Engineer: The site on this IS3 family transposase from Actinomycetes is a largely helical surface, with aromatic and aliphatic side chains lying among charged ones. How does a nanobody cover the oily parts while accommodating the charges?

Target: MRVHRGLSTTQGCPRSRCGVHPNRLWVADITYVPTWQGWLFLAAVVDAHTKVCVGWSMRDDLNPQIVVDAPGMAATRKRPAPGCIHHSDQGGQYRSLAFGRTLRESDVRQSMSSRGDAYDNAAAESFMATIKTEPIHRNSFKTRDEASLAVFSYIEGFYNPVRRHSSVGYLAPLEFEKMALAVSTESEAV

Starting nanobody: QVQLQESGGGLVQPGGSLRLSCAASGSISSNTVFGWYRQAPGKQRELVAAISSRGFTFYADSVKGRFTISRDNAKNTVYLQMNSLKPEDTAVYYCTAYDVGSYQRYWGQGTQVTVSS

The two are predicted to dock like this:
């Protein structure tokens, strides 16, 4: 007799399986964009498997709310199964009570390099390097509004839907995500 | 390249509503992001809202919950539904298009919105 109760409800993502399915490992980072009005801070959450930027938030300060809003967006958009891991290399903003509550309310497990967790933040760092190189270095922003629109336009208008990545078979992140979700659904449907 | 034509501005009482339209023509790519800026007399032009080709939206804090941006890709038209209008919403509203692939930004001529009793 075989009893399979709640495969999706009780187990976190085993390390060997994180990064091989959408919305099982999210990696996060914060960067800043120079403007003539000062810094614009950008928090981003990237799916380690698909390379999709699944959430982002921009503020004129390093208020902890910036790291609350980005995974909040991701959870709302992607509705991950319980056990999705949010991993970061930075401790300060990611240590707030509000951030921890946001992850718990979305059934997302927190992971940080400062706690000895062994996940690689390379996808978030690669995303930040790409966004700095492509839209940010090509522009001189007079205002934070200009920078915000440029970052939004880049993420949602180019990076996610169009920009090809060798790591996902020279597909755009959203193209790869669609294929990966279709494969997962077929495997589950028997 | 891209030409933008706004319409729908006018005079309205506080608490009222207006719907702005922006018709786009020319070489519009599938990754073009549309948006609205506004400029009140003596103030800097400020971002109001933006919408991606996939329908993701971005709003300024001052208009969240009151304004809704939308687009009709078949008509290449962008809309801004403005509800619960306040006197501080008085400005010239500009439609903008941003082609992320070419880093080109295009502007309309603007339409006046006036909120006063």
């Amino acid at each position: 007799m075989r009893v399979h109760r709640g495969l999706s409800t009780t187990q976190g993502c085993p390390r060997s399986r994180c990064g091989v399915h959408p919305n099982r490992l999210w990696v996060a980072d914060i960067t800043y964009v120079p403007t003539w009005q000062g810094w614009l801070f950008l928090a981003a959450v990237v799916d380690a498997h698909t390379k999709v930027c699944v959430g982002w938030s921009m503020r004129d300060d390093l208020n902890p709310q910036i790291v609350v809003d980005a995974p909040g967006m991701a959870a709302t958009r992607k509705r991950p199964a319980p056990g999705c891991i949010h991993h970061s290399d930075q401790g300060g903003q990611y240590r707030s009570l509000a951030f921890g509550r946001t992850l718990r309310e979305s059934d997302v497990r927190q992971s940080m390099s400062s706690r000895g967790d062994a996940y690689d933040n390379a996808a978030a760092e690669s995303f930040m390097a790409t966004i700095k190189t492509e839209p940010i270095h090509r522009n001189s922003f007079k205002t934070r509004d200009e920078a915000s629109l440029a970052v939004f336009s880049y993420i949602e208008g180019f990076y996610n839907p169009v920009r090809r990545h060798s790591s996902v078979g020279y597909l755009a992140p959203l193209e790869f995500e669609k294929m990966a979700l279709a494969v997962s659904t077929e495997s589950e449907a028997v | 390249q891209v030409q933008l034509q706004e319409s729908g501005g006018g005079l309205v009482q506080p608490g009222g509503s207006l719907r702005l339209s922006c018709a786009a023509s020319g070489s519009i790519s599938s990754n073009t992001v549309f948006g609205w800026y506004r400029q009140a007399p003596g103030k800097q032009r400020e971002l109001v809202a933006a919408i991606s080709s996939r329908g993701f939206t971005f709003y300024a804090d001052s208009v969240k919950g009151r304004f809704t941006i939308s687009r009709d890709n078949a008509k290449n038209t962008v809309y801004l539904q403005m509800n619960s209008l306040k006197p501080e919403d008085t400005a010239v509203y500009y439609c903008t298009a941003y082609d992320v692939g070419s880093y080109q930004r295009y502007w309309g001529q603007g339409t006046q919105v006036t909120v006063s009793s």

Analyst: It starts with CDR2 against the target's Trp56, Phe152 and Glu156, CDR1 and CDR3 meeting at Ser153, and the framework over Asp145 and Leu149. Numbering is sequential along each chain, not an antibody scheme. All structures and binding effects here are model predictions, and experiments might disagree. Each mutant is compared with the parent, the best design so far.

Engineer: What does F58L do in CDR2?

Analyst: Predicted affinity is higher, making this mutant the parent. Phe58 rests against the target's Trp56, Met58, Ser148 and Phe152, and leucine keeps all but Met58. The smaller hydrophobic side chain may fit more comfortably.

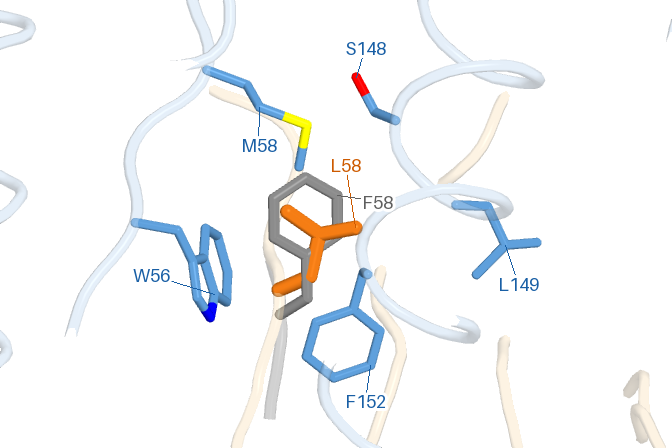
F58L near the target's Trp56, Met58, Ser148 and Phe152, with the old side chain gray, the new one orange and target residues blue. These views use one predicted model apiece and draw its polar contacts as dashes; the description keeps to bonds found in a majority of the models.

Engineer: And F56I, in the same loop?

Analyst: It lowers predicted affinity. The binder's Phe56 lies against the target's Arg77, Phe152 and Glu156, whereas isoleucine ends up by Asp145 and Glu146 in a different pose. A flat ring probably suits the original spot better.

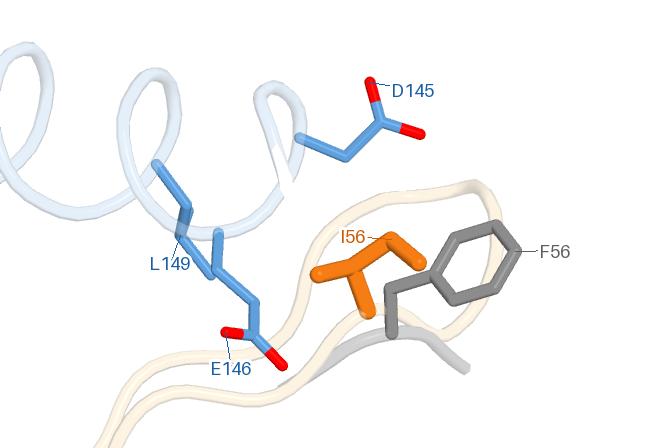
F56I near the target's Asp145, Glu146 and Leu149, with the old binder laid onto the new pose.

Engineer: What about A50V, also in CDR2?

Analyst: Predicted affinity is far lower. Ala50 sits against the target's Phe152, and with valine the binder cannot be placed reliably. There may be no room for the extra methyl groups.

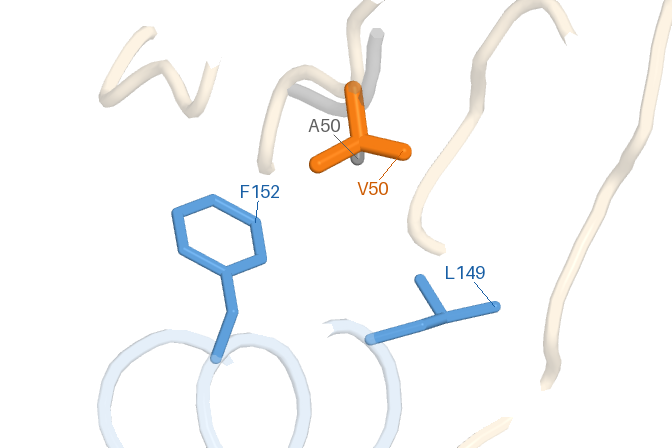
A50V beside the target's Leu149 and Phe152.

Engineer: How does R105T fare in CDR3?

Analyst: Predicted affinity is much higher, and this becomes the parent. Arg105 only grazes the target's Leu149, and threonine makes no lasting contact, so the contacts don't explain the gain. Removing a long, charged side chain beside a hydrophobic residue may help.

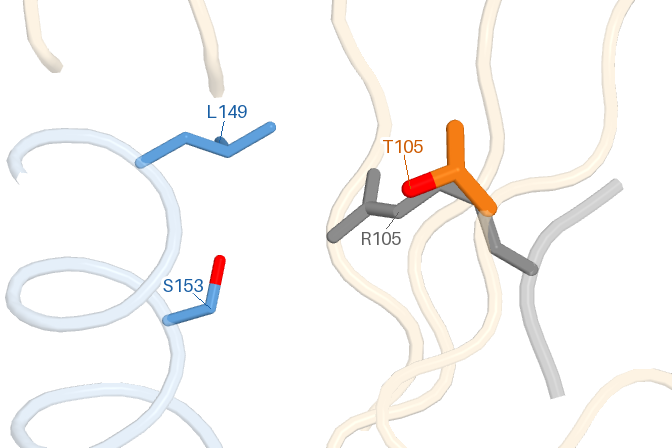
R105T near the target's Leu149 and Ser153.

Engineer: Back in CDR2, what follows from L58I?

Analyst: A much lower predicted affinity. Isoleucine retains the target's Trp56 and Phe152 but loses Ser148. It branches closer to the backbone than leucine, so shape seems to matter as well as hydrophobicity.

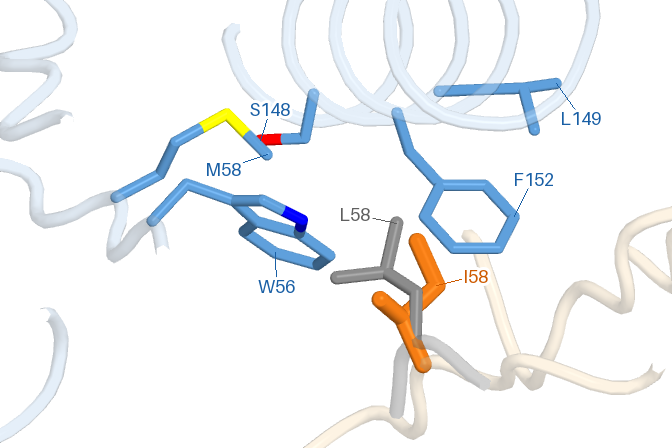
L58I among the target's Trp56, Ser148 and Phe152.

Engineer: Take V33H in CDR1 together with F56D.

Analyst: The pair leaves predicted affinity far lower. Val33 normally covers the target's Phe152 and Ser153, and Phe56 reaches Phe152 and Glu156, but the mutant has no dependable pose. Histidine may crowd the surface, or aspartate may repel Glu156; their effects can't be separated.

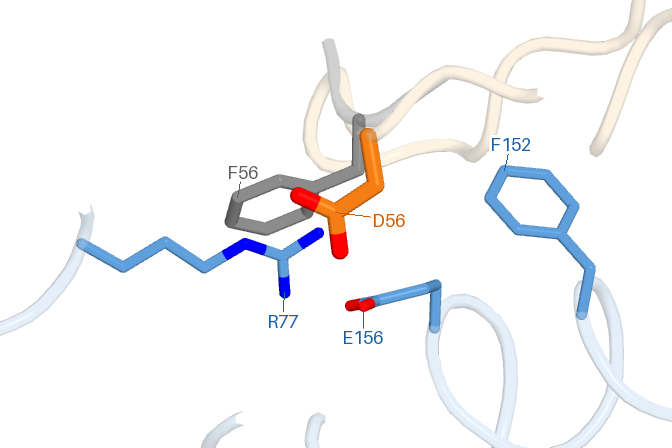
F56D near the target's Arg77, Phe152 and Glu156, with the mutant laid onto the parent's pose.

Engineer: And F56Y with L58R?

Analyst: Predicted affinity is much lower, and the binder's placement is uncertain. Both original residues touch the target's Phe152. Arginine brings charge to a hydrophobic spot and tyrosine adds a hydroxyl, so either could be responsible.

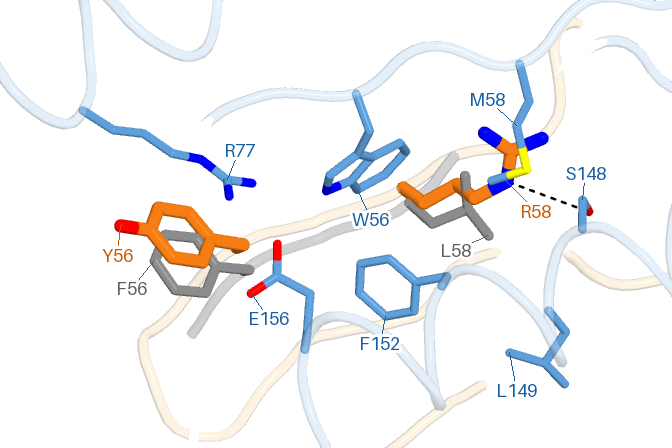
L58R and F56Y near the target's Trp56, Arg77, Phe152 and Glu156.

Engineer: What happens with I51W in CDR2?

Analyst: It sends predicted affinity far lower. Ile51 only brushes the target's Phe152, yet tryptophan leaves no trustworthy pose. This position usually faces into the nanobody, so the bulky ring may distort the loop.

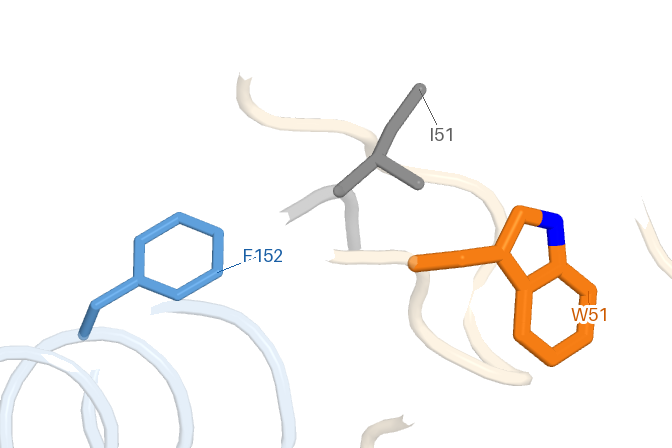
I51W near the target's Phe152.

Engineer: How about F56R?

Analyst: Here predicted affinity is much lower. The pose changes, and arginine forms a salt bridge with the target's Asp145. That apparently cannot replace the ring's contacts with Arg77, Phe152 and Glu156.

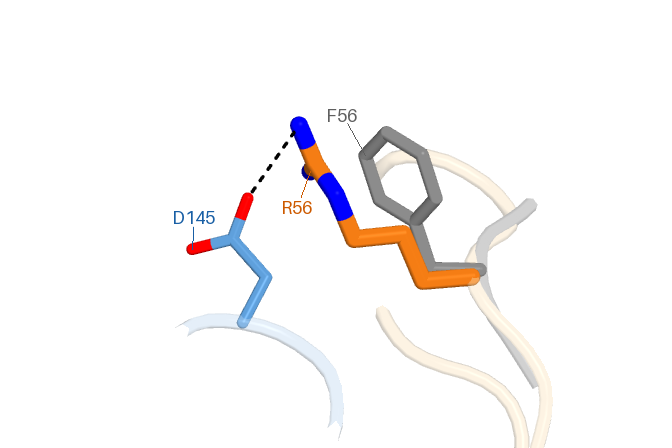
F56R and the target's Asp145, with the old binder laid onto the new pose.

Engineer: And S52K, in the same loop?

Analyst: That mutant's predicted affinity is far lower. Ser52 lightly touches the target's Phe152 and Glu156. Lysine, in a different pose, hydrogen-bonds to Ser148 and leans on Leu149, which suggests it is too long for the original space.

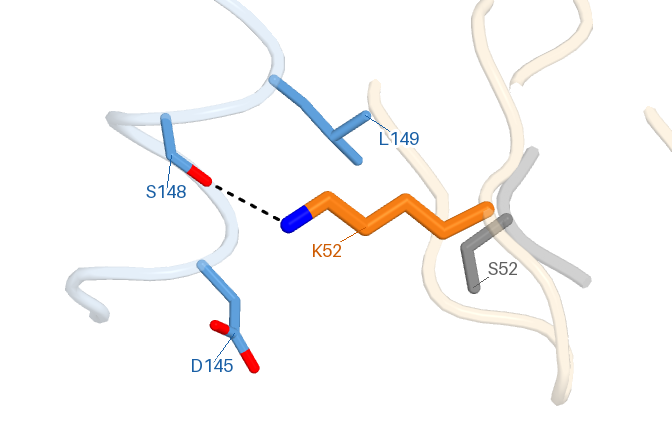
S52K near the target's Asp145, Ser148 and Leu149, with the old binder laid onto the new pose.

Engineer: What does Y98S do in CDR3?

Analyst: It makes predicted affinity much lower. Tyr98 rests on the target's Ser153, while serine holds no steady contact. Elsewhere, the binder's Asn31 gains Val162 and its Leu47 gains Leu149, but Phe56 loses Phe152. The tyrosine may help seat the whole interface.

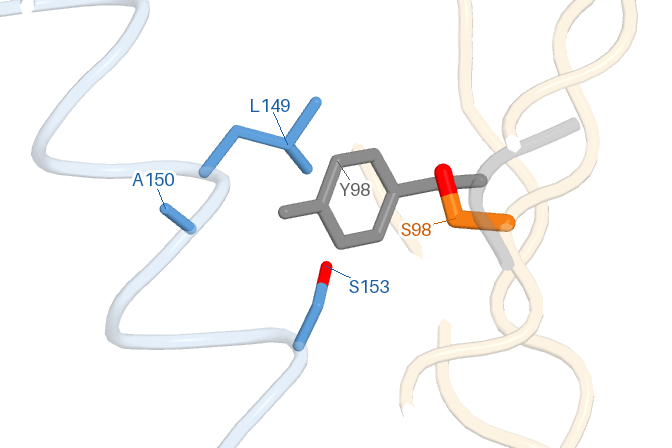
Y98S near the target's Leu149, Ala150 and Ser153.

Engineer: What comes of N31T in CDR1 with S52T?

Analyst: Predicted affinity is higher, and both mutations carry forward. Thr31, like asparagine, only skims the target's Gly157 and Val162, while Thr52 meets Phe152 and Glu156 more fully than serine. Its added methyl may fill a gap, though neither mutation appears alone.

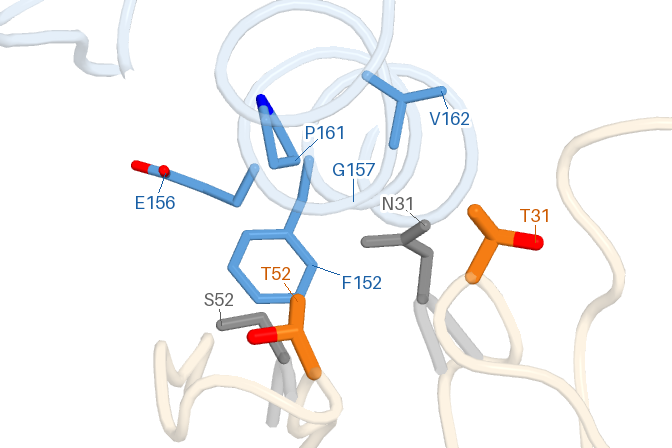
S52T and N31T near the target's Phe152, Glu156, Gly157 and Val162.

Engineer: And Y103R in CDR3?

Analyst: Predicted affinity is about the same, so the parent stays. Tyr103 hydrogen-bonds to the backbone of the target's Glu134 and touches Pro135, Arg138 and Asn139. Arginine keeps only Arg138, a like charge. The contacts don't explain why this costs so little.

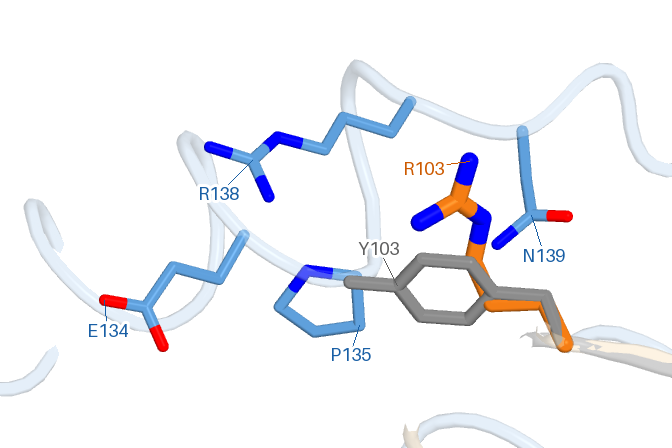
Y103R near the target's Glu134, Pro135, Arg138 and Asn139.

Engineer: What about T57S in CDR2?

Analyst: It leaves predicted affinity essentially unchanged and isn't kept. Thr57 just grazes the target's Trp56 and Phe152, and serine only Phe152, so the methyl seems to contribute little.

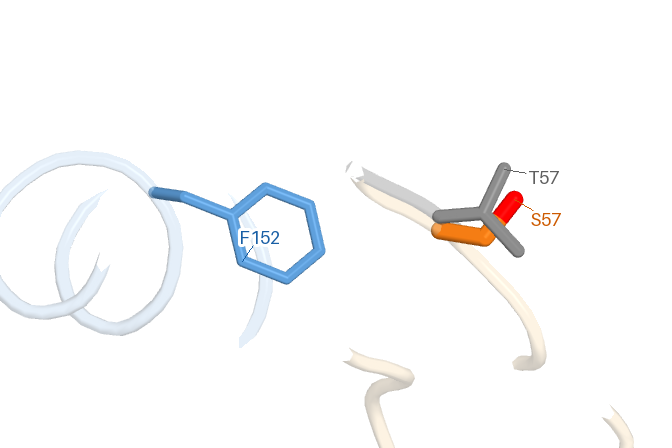
T57S near the target's Phe152.

Engineer: How does L58V compare?

Analyst: Far lower in predicted affinity. Valine keeps the target's Phe152 but loses Trp56 and Ser148. It branches early, like isoleucine, and probably lacks the reach of leucine.

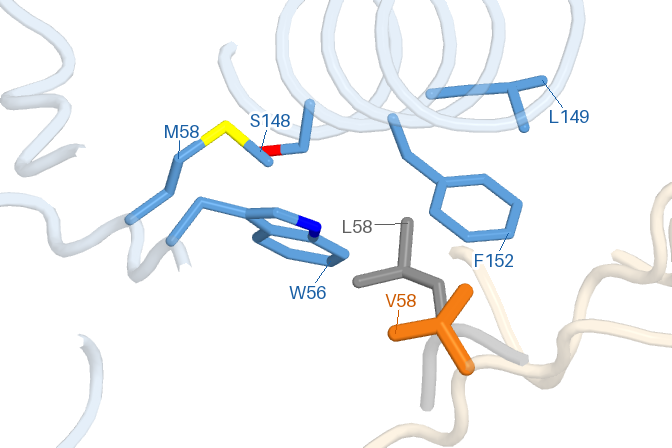
L58V among the target's Trp56, Ser148 and Phe152.

Engineer: And A50M with F56Y?

Analyst: Together they give a much lower predicted affinity, with no reliable pose. Both replaced residues lie against the target's Phe152. Crowding by methionine would agree with the valine result, but tyrosine, never tried alone, could also contribute.

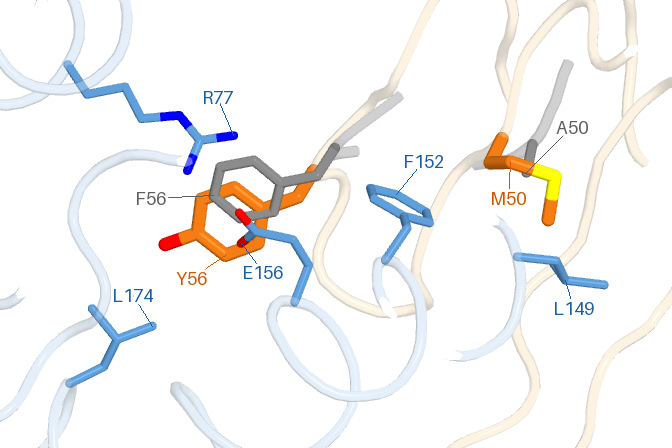
F56Y and A50M near the target's Arg77, Leu149, Phe152 and Glu156.

Engineer: Which design comes out best overall?

Analyst: The one carrying F58L, R105T, N31T and S52T. Its predicted affinity is much higher than the starting nanobody's, and its interface is modelled with confidence.

Final nanobody: QVQLQESGGGLVQPGGSLRLSCAASGSISSTTVFGWYRQAPGKQRELVAAITSRGFTLYADSVKGRFTISRDNAKNTVYLQMNSLKPEDTAVYYCTAYDVGSYQTYWGQGTQVTVSS

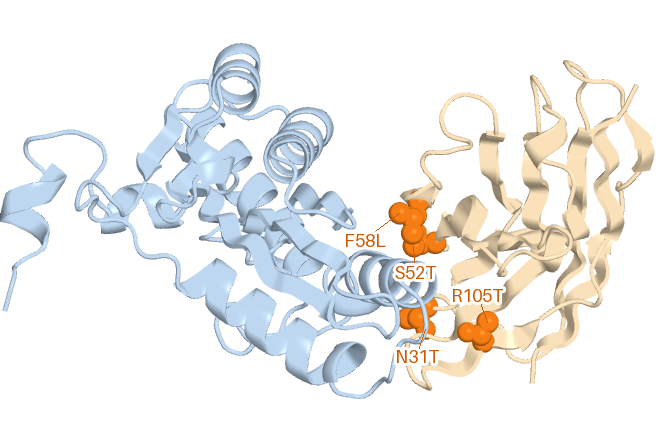
The final complex, with the target pale blue, the binder pale orange and side chains that differ from the start as orange spheres.

Engineer: So what does this target want from a binder?

Analyst: The predictions favor a close, mostly hydrophobic fit around the target's Phe152, made by the binder's Val33, Ala50, Thr52, Phe56 and Leu58. That means a tiny side chain at 50, a small one at 52, a phenyl ring at 56 and leucine at 58. They also favor Tyr98 across the target's Leu149, Ala150 and Ser153, and threonine over arginine at binder position 105. The binder's Tyr37, Leu47 and Val100 extend the interface but go untested, while positions 57 and 103 tolerate the substitutions tried.

The predictions argue against extra bulk at binder positions 50 and 51, early branching at 58, and shrinking Tyr98. They also disfavor long, charged side chains at 52 and 56, even when these find a new hydrogen bond or salt bridge.